The target, a HIT domain-containing protein from Pseudomonadota: MTDCFVCTKHKTLSPDLAMNIDGYNDFVVAHAPDRTADSTNLIGTLIIEPRVHVQNWSELNPQQAAQLWSLIGRVTGTLYAHSQIEHVYTWVFGDAVSHLHVWLMPRYKGTPREYWGIKVSEWPEAPKGGQVQMASFIKELNALTSKAETA

The starting design, a 92-residue minibinder: GELDKKLEKIIKVFPPKKRKMARQMLRQYQQMLRDAAQSDDEDDNYAMYFEINYLLFLIFADAMPAVKSDEDKREVDEEMRELDREYQRLRQ

The predicted pose of the binder on its target:
Amino acid sequence: MTDCFVCTKHKTLSPDLAMNIDGYNDFVVAHAPDRTADSTNLIGTLIIEPRVHVQNWSELNPQQAAQLWSLIGRVTGTLYAHSQIEHVYTWVFGDAVSHLHVWLMPRYKGTPREYWGIKVSEWPEAPKGGQVQMASFIKELNALTSKAETA
Amino acid sequence: GELDKKLEKIIKVFPPKKRKMARQMLRQYQQMLRDAAQSDDEDDNYAMYFEINYLLFLIFADAMPAVKSDEDKREVDEEMRELDREYQRLRQ
């Protein structure tokens, strides 16, 4: 299926918003995008997607499924290496966008309990920003990934 | 439901080959917004927020490179802000 906006995104995504992870070329790991030019996303919100258009978990073959779970674990580990992140939520919804996508949502140190879980992005004091801040965070994650690979 | 007449202006900025899919996704967005407005399940509303935002990004990110006029770019950006403000109000 060639009419998928996620498939199109994979061809046009700015490299500044994507993580570089060797061995996972069939997947894209990127910061969740802005809604507008001055949008304020929770920094560190990541989306992991297979490049192949599948709608849900049941459409992955065993090798794809194993790679996806391995990649989720590795990206989660990189997020935990960030000194200010205390927890990482993993969600799959699929209610609006049918191309399989996995959300990774950081909870920063100091997040009050009323903002734990699905509300984690609603804490007013949480780190938020636009494309400059998102690209900077991705650069930081790429540096952390490189250190882990060479340690 | 039915596509908002305001959103039809946005569809015109898409390449003709992509307009059918864009219209389908915008109709889906409108239905999700109506469903969220009728839901009293706060956790479901937050989950829908992530999906609606991603859908909205996908729709407009594909359109923006084709927009040649600075005036049209500002108009599309303002429509995106209006849609975001509407959804934020529904979550209050």
């Amino acid at each position: 299926m060639t009419d998928c906006f996620v498939c199109t995104k994979h061809k046009t995504l700015s490299p500044d918003l994507a993580m570089n992870i060797d061995g996972y070329n069939d997947f894209v790991v990127a910061h969740a995008p802005d809604r507008t030019a001055d949008s304020t996303n929770l920094i560190g919100t990541l989306i992991i997607e297979p490049r192949v258009h599948v709608q849900n978990w049941s459409e992955l073959n065993p090798q794809q499924a194993a790679q996806l779970w391995s990649l989720i674990g590795r990206v989660t580990g990189t997020l935990y290496a960030h000194s200010q992140i205390e927890h990482v939520y993993t969600w799959v919804f699929g209610d609006a966008v049918s191309h399989l996508h996995v959300w990774l949502m950081p909870r920063y140190k100091g997040t009050p309990r009323e903002y734990w879980g699905i509300k984690v992005s609603e804490w007013p004091e949480a780190p938020k920003g636009g494309q400059v801040q998102m690209a900077s965070f991705i650069k930081e994650l790429n540096a952390l990934t490189s250190k882990a690979e060479t340690a | 439901g039915e596509l908002d007449k305001k959103l039809e202006k946005i569809i015109k900025v898409f390449p003709p080959k992509k307009r059918k899919m864009a219209r389908q996704m915008l109709r889906q967005y409108q239905q999700m917004l109506r469903d969220a407005a009728q839901s009293d399940d706060e956790d479901d509303n937050y989950a829908m927020y992530f999906e609606i935002n991603y859908l909205l990004f996908l729709i407009f990110a594909d359109a923006m490179p084709a927009v040649k006029s600075d005036e049209d770019k500002r108009e599309v950006d303002e429509e995106m802000r209006e849609l975001d403000r509407e959804y934020q109000r529904l979550r209050q």

The site centers on a hydrophobic patch formed by the target's Trp91, Phe93, Trp103, Met105 and Ile118, beside a loop running from Gly94 to Val97. Around it lie a helix carrying Phe5 and Lys9, a polar loop from Pro33 to Asp38, and the charged Lys119 and Glu122. The binder lays its third helix across this surface, flanked by its second and fourth.

Every complex described here is a computer model, and every binding outcome is a prediction, not a measurement. Each variant is compared with the baseline, the best design up to that point.

## Variant 1: positions 57, 60 and 62

The binder's third helix takes alanine in place of Phe57, tyrosine in place of Phe60 and threonine in place of Asp62. Phe57 rests on target Pro33, Asp62 on target Phe5, and Phe60 has no steady contact.

This variant is predicted to bind far better and becomes the baseline. Tyr60 lies along target Asp34, Arg35 and Thr36 and hydrogen-bonds to the Ala37 backbone. Ala57 meets target Pro33 and Arg35, while Thr62 stays against Phe5. The new hydroxyl at 60 and the removal of a charge beside an aromatic ring may both help, though their effects cannot be separated.

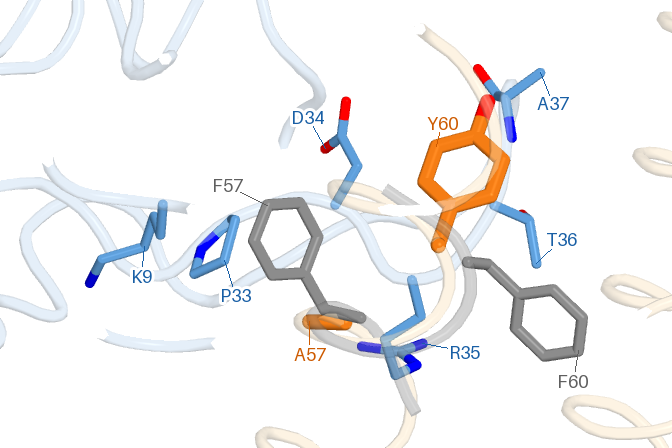
Alanine in place of Phe57 and tyrosine in place of Phe60 near target Pro33 to Ala37, with old side chains gray, new ones orange and target residues blue. The close-ups each come from a single predicted structure, whose polar contacts are dashed; the text follows the consensus of the predictions, so the two can differ.

## Variant 2: positions 18, 50 and 54

Here the binder has threonine in place of Lys18, arginine in place of Phe50 and methionine in place of Tyr54. Lys18 hydrogen-bonds to target Thr8, and Phe50 covers the hydrophobic patch. Tyr54 nestles among target residues including Ile47, His101 and Trp103, hydrogen-bonding to Lys9 and Glu49.

Predicted binding is far worse. Thr18 loses contact and Met54 lacks the tyrosine's hydrogen bonds. Arg50 bonds to target Ser121 but leaves Trp91 and Ile118. A charge on a greasy surface is plausibly costly, as is losing both rings.

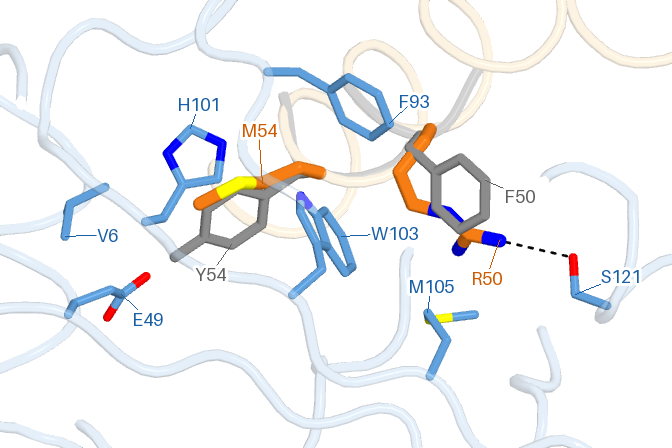
Methionine in place of Tyr54 and arginine in place of Phe50, with target Glu49, Phe93 and Trp103.

## Variant 3: position 87

The only mutation is phenylalanine in place of Tyr87, a fourth-helix residue that just grazes target Arg35.

The design is predicted to bind better, so Phe87 is carried forward. Its own contact remains marginal, although binder Asp84 now also leans against target Arg35. The contacts offer no clear explanation, and the effect may be indirect.

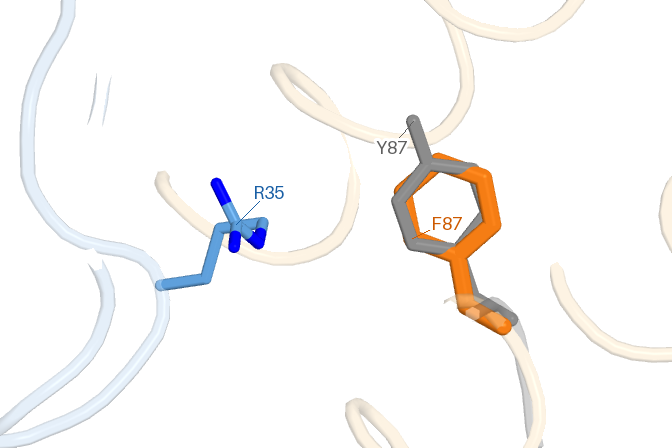
Phenylalanine in place of Tyr87, near target Arg35.

## Variant 4: position 46

This variant puts histidine in place of Tyr46, which lies against target Ile118, Lys119 and Glu122.

Predicted binding is about the same, and the baseline stays. His46 keeps the same neighbors, suggesting that a smaller ring covers this partly charged edge adequately. Elsewhere, binder Asn53 loses its hydrogen bond to target Arg35.

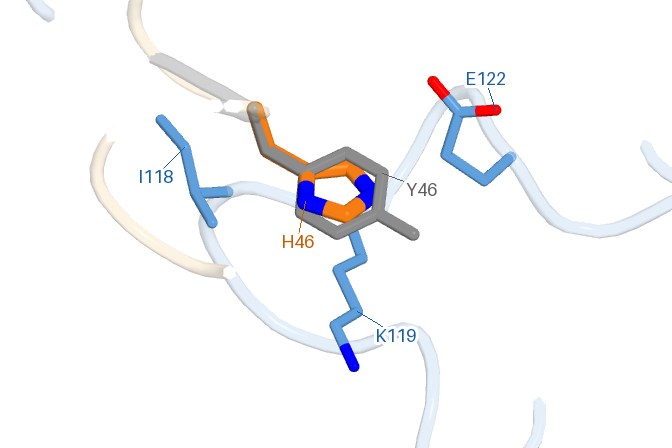
Histidine in place of Tyr46, beside target Ile118, Lys119 and Glu122.

## Variant 5: positions 46, 61 and 79

Histidine in place of Tyr46 returns, joined by glutamine in place of Ala61 and leucine in place of Glu79. Of the old residues, only Tyr46 steadily touches the target, at Ile118, Lys119 and Glu122.

The combination is predicted to bind better, and all three mutations enter the baseline. Gln61 reaches target Pro33 and hydrogen-bonds to the Asp34 backbone. Since His46 made little difference alone and Leu79 has no steady contact, the glutamine is the likeliest contributor, though it is not isolated here.

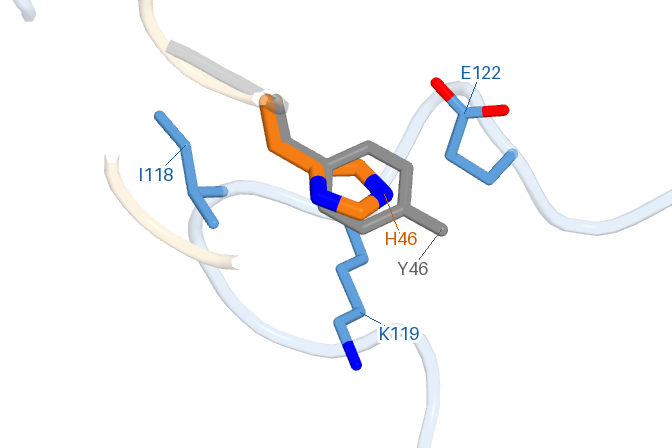
Histidine in place of Tyr46, with target Ile118, Lys119 and Glu122.

## Variant 6: positions 50, 77 and 80

Next come methionine in place of Phe50, glutamate in place of Asp77 and glutamine in place of Met80. Phe50 sits on the hydrophobic patch, Asp77 hydrogen-bonds to the backbone of target Ala37, and Met80 brushes target Arg35 and Thr36.

The result is predicted to bind far worse. Met50 keeps the ring's partners and Gln80 touches target Thr36, but Glu77 loses its hold. The longer acid may overshoot the backbone, and flexible methionine may fit the patch less snugly.

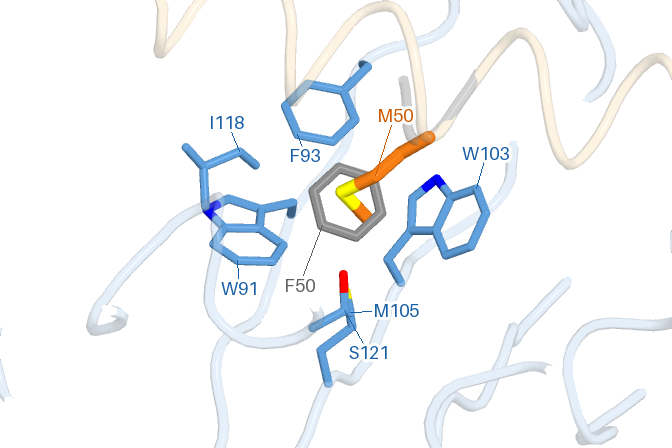
Methionine in place of Phe50, against target Trp91, Phe93 and Trp103.

## Variant 7: positions 51, 58 and 84

The mutations are asparagine in place of Glu51, glutamine in place of Leu58 and glutamate in place of Asp84. Glu51 hydrogen-bonds to target His101 and the backbone from Asp95 to Val97. Leu58 touches target Phe5, Val6, Lys9 and Val97, while Asp84 forms a salt bridge with target Arg35.

Little changes in predicted binding, and the baseline stands. Asn51 bonds to target Gly94 and Asp95, Gln58 bonds to Lys9, and Glu84 preserves the salt bridge. New polar contacts may offset those lost.

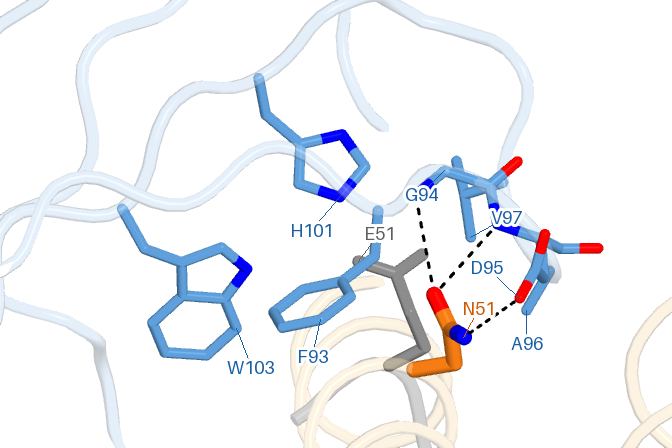
Asparagine in place of Glu51, by target Gly94 to Val97 and His101.

## Variant 8: position 60

The binder gets arginine in place of Tyr60, whose ring lies on target Arg35 and Thr36 while it hydrogen-bonds to the Ala37 backbone.

On its own, this mutation is predicted to bind worse. Arg60 retains only the contact with target Thr36. Losing the hydrogen bond and bringing a positive charge near target Arg35 are both likely costs.

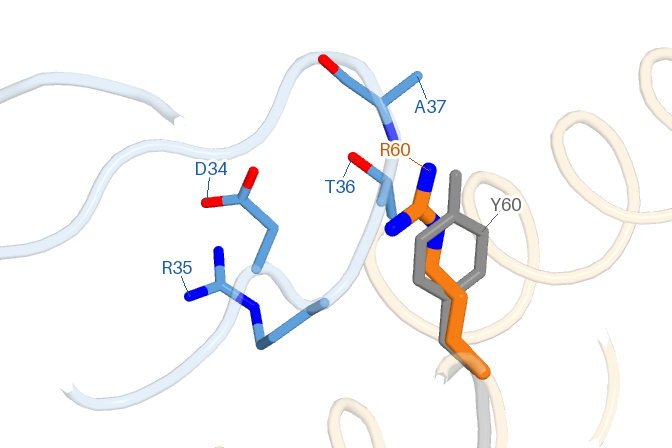
Arginine in place of Tyr60, beside target Asp34 to Ala37.

## Variant 9: positions 18, 60 and 88

This design has serine in place of Lys18, tryptophan in place of Tyr60 and tyrosine in place of Gln88. Lys18 touches target Phe5 and hydrogen-bonds to Thr8 and the Thr2 backbone. Tyr60 grips the target's polar loop, and Gln88 skims its Arg35.

The models predict far worse binding. Neither Ser18 nor Tyr88 makes steady contact. Trp60 covers target Arg35 to Ala37 without the backbone hydrogen bond, so extra bulk seems unable to make up for the lost polar links.

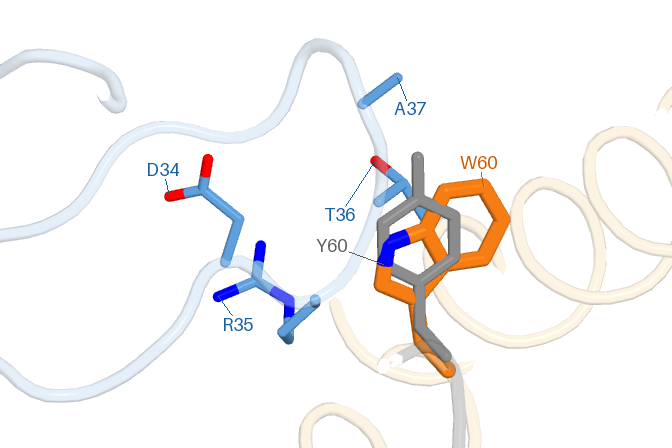
Tryptophan in place of Tyr60, along target Asp34 to Ala37.

## Variant 10: positions 21, 28 and 53

The changes are glutamine in place of Met21, alanine in place of Gln28 and serine in place of Asn53. Met21 touches target Asp3 and Phe5, Gln28 hydrogen-bonds to the backbone of target Asp95 and Ala96, and Asn53 leans on target Arg35.

This variant is predicted to bind about as well as the baseline, which is kept. Gln21 still meets target Phe5, but Ala28 loses contact and Ser53 hardly reaches Arg35. The lost contacts appear to contribute little.

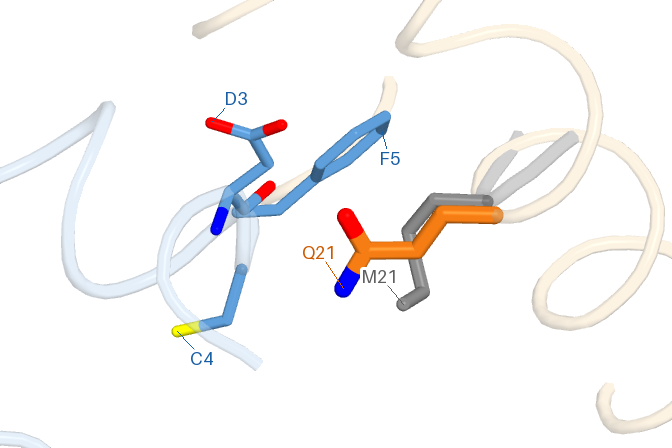
Glutamine in place of Met21, near target Asp3, Cys4 and Phe5.

## Variant 11: positions 51, 54 and 91

Now the binder carries valine in place of Glu51, tryptophan in place of Tyr54 and lysine in place of Arg91. Glu51 bonds to the target's Asp95 to Val97 backbone, Tyr54 to target Lys9 and Glu49, and binder Arg91 forms a salt bridge with target Glu122.

Binding is predicted to be far worse. Val51 cannot make side-chain hydrogen bonds, and Lys91 loses the salt bridge. Trp54 occupies much the same pocket but bonds to target His101 instead. Any of these lost polar links could matter.

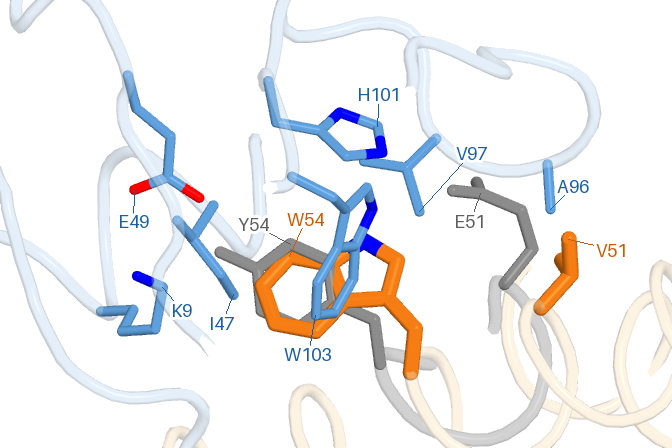
Tryptophan in place of Tyr54 and valine in place of Glu51, with target Lys9, Glu49, Val97 and His101.

## Variant 12: positions 32, 51 and 56

This set is phenylalanine in place of Met32, glutamine in place of Glu51 and phenylalanine in place of Leu56. Met32 touches target Ala96, Glu51 holds the same loop and target His101, and Leu56 touches target Arg35.

Together they are predicted to bind far worse. Phe32 meets target Asp95 and Ala96, and Phe56 stays on Arg35. Gln51 bonds to target Gly94 and Asp95, much as asparagine did without an overall penalty. Glutamine's extra length or the bulky new rings may therefore be responsible.

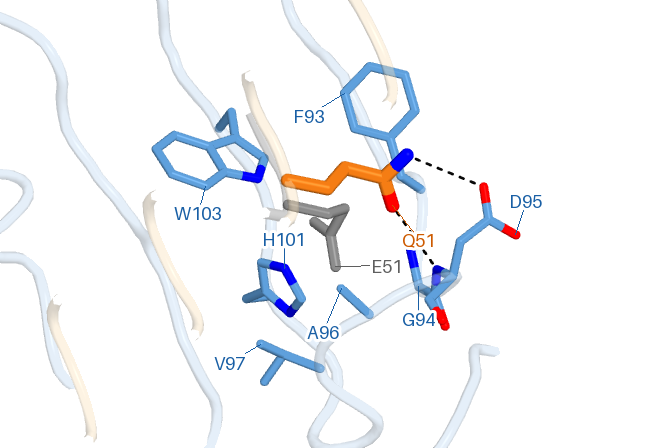
Glutamine in place of Glu51, by target Gly94 to Val97 and His101.

## Variant 13: positions 25, 50 and 81

Here we have glutamine in place of Met25, tyrosine in place of Phe50 and glutamine in place of Arg81. Met25 touches target Phe5, Phe50 covers the hydrophobic patch, and Arg81 forms a salt bridge with target Asp38.

The prediction is worse binding, even though Tyr50 adds hydrogen bonds to target Ser121 and the Ile118 backbone. Gln81 reduces the salt bridge to a hydrogen bond, Gln25 puts a polar group against target Phe5, and binder Lys18 loses its contacts. These costs may outweigh anything the hydroxyl offers.

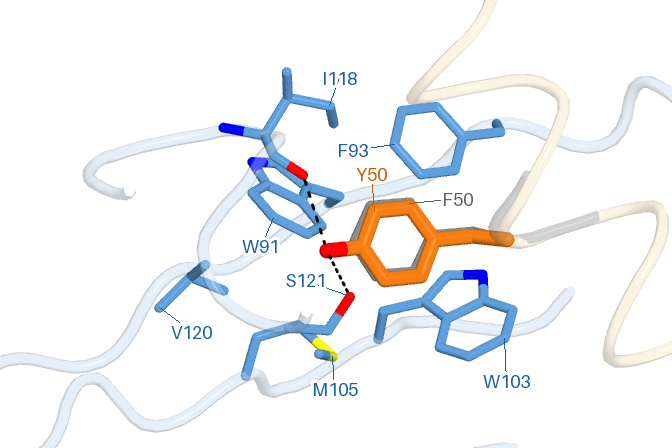
Tyrosine in place of Phe50, with target Phe93, Trp103, Ile118 and Ser121.

## Variant 14: position 32

The single change is glutamate in place of Met32, a second-helix residue resting on target Ala96.

It is predicted to bind worse. Glu32 makes only glancing contact with target Asp95 and Ala96. The likely reason is that a nonpolar contact gives way to a negative charge beside the target's own aspartate.

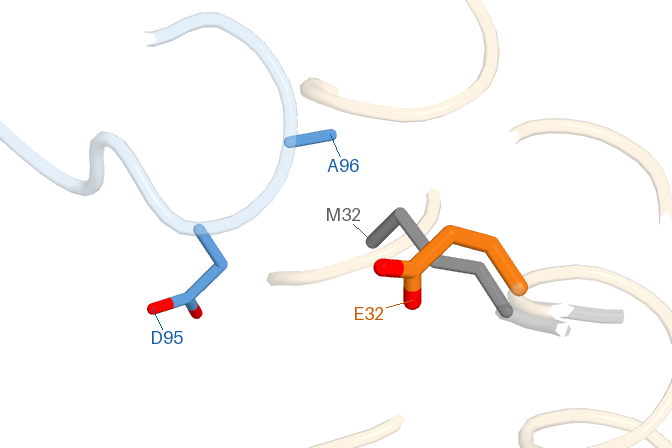
Glutamate in place of Met32, near target Asp95 and Ala96.

## Variant 15: position 61

This variant has glutamate in place of Gln61, which touches target Pro33 and hydrogen-bonds to the Asp34 backbone.

Despite the similar shape, it is predicted to bind far worse. Glu61 stays against target Pro33 but loses the hydrogen bond. A carboxylate lacks the amide's hydrogen-bond donor and may also be repelled by target Asp34.

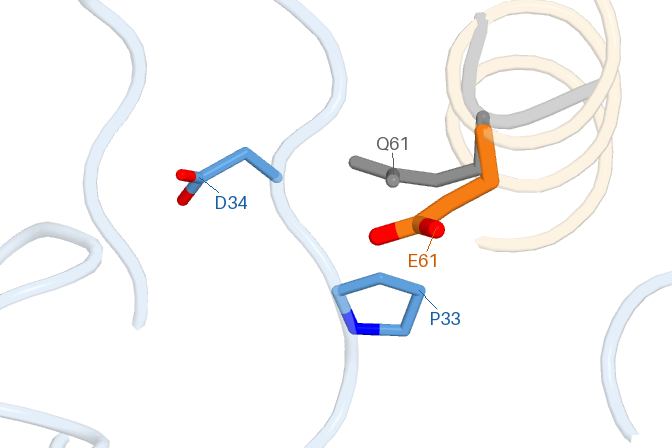
Glutamate in place of Gln61, beside target Pro33 and Asp34.

## Variant 16: positions 42, 46 and 56

The third helix takes serine in place of Glu42, tyrosine in place of His46 and valine in place of Leu56. Glu42 forms a salt bridge with target Lys119, His46 lies on target Ile118, Lys119 and Glu122, and Leu56 touches target Arg35.

Far worse binding is predicted. Tyr46 and Val56 keep their partners, but Ser42 scarcely reaches target Lys119, and binder Lys18 loses its contacts. Tyrosine and histidine performed alike earlier, so the missing salt bridge is a stronger suspect, though valine also suits helices poorly.

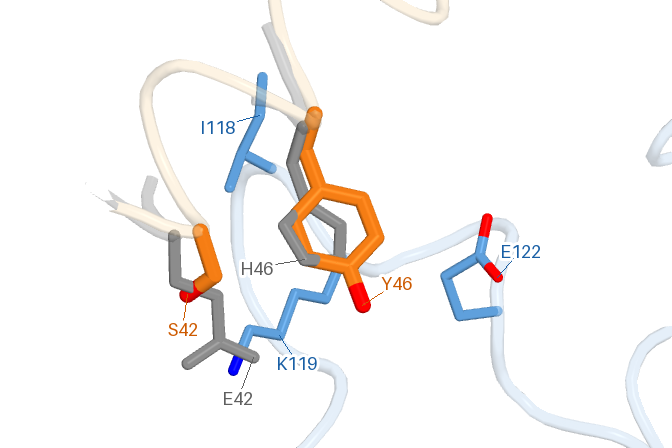
Tyrosine in place of His46 and serine in place of Glu42, with target Ile118, Lys119 and Glu122.

## Variant 17: positions 17, 25 and 62

The mutations are glutamate in place of Lys17, alanine in place of Met25 and valine in place of Thr62. Lys17 grazes target Asp3, while Met25 and Thr62 touch target Phe5.

This design is predicted to bind worse. Ala25 and Val62 still meet target Phe5, with Val62 also reaching Thr8, but binder Lys18 and Ala22 let go of the ring. Thinner coverage of Phe5, or the acidic Glu17 near target Asp3, could explain the decline.

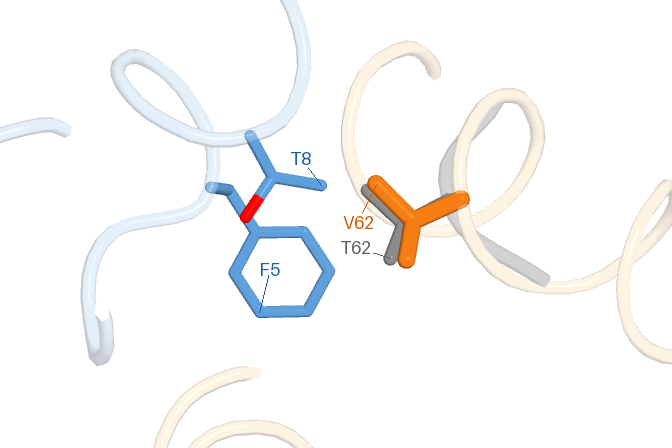
Valine in place of Thr62, near target Phe5 and Thr8.

## What this target wants

The best design is variant 5: GELDKKLEKIIKVFPPKKRKMARQMLRQYQQMLRDAAQSDDEDDNHAMYFEINYLLALIYQTAMPAVKSDEDKREVDELMRELDREFQRLRQ

It differs from the start at His46, Ala57, Tyr60, Gln61, Thr62, Leu79 and Phe87. Its modeled interface is confident, and it is predicted to bind far better than the starting design.

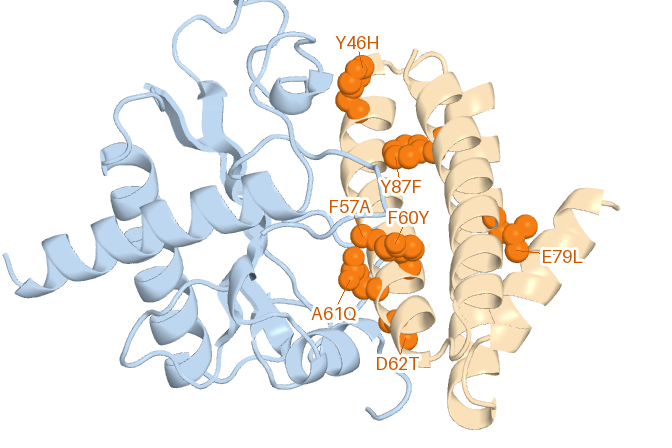
The final complex, with the target pale blue, the binder pale orange and the side chains that differ from the start as orange spheres.

At the center, the predictions favor phenylalanine at binder position 50 on the hydrophobic patch, tyrosine at 54 reaching target Lys9 and Glu49, and a hydrogen-bonding residue at 51, either glutamate or possibly asparagine. These positions changed only alongside others, so their individual weights are uncertain.

The clearest evidence concerns the target's Pro33 to Asp38 loop, where the predictions favor side chains that bond to its backbone: Tyr60, Gln61 and probably Asp77. Nearby, phenylalanine is preferred to tyrosine at 87. Around the rim, they favor keeping binder Lys18 and Met25 near target Phe5, and the salt bridges from binder Glu42, Arg81, Asp84 and Arg91. Positions 21, 28, 46 and 53 look more forgiving.

Above all, the predictions favor avoiding like charges near the target's own: an acid at binder position 61 near target Asp34, an acid at 32 near target Asp95, or arginine at 60 near target Arg35.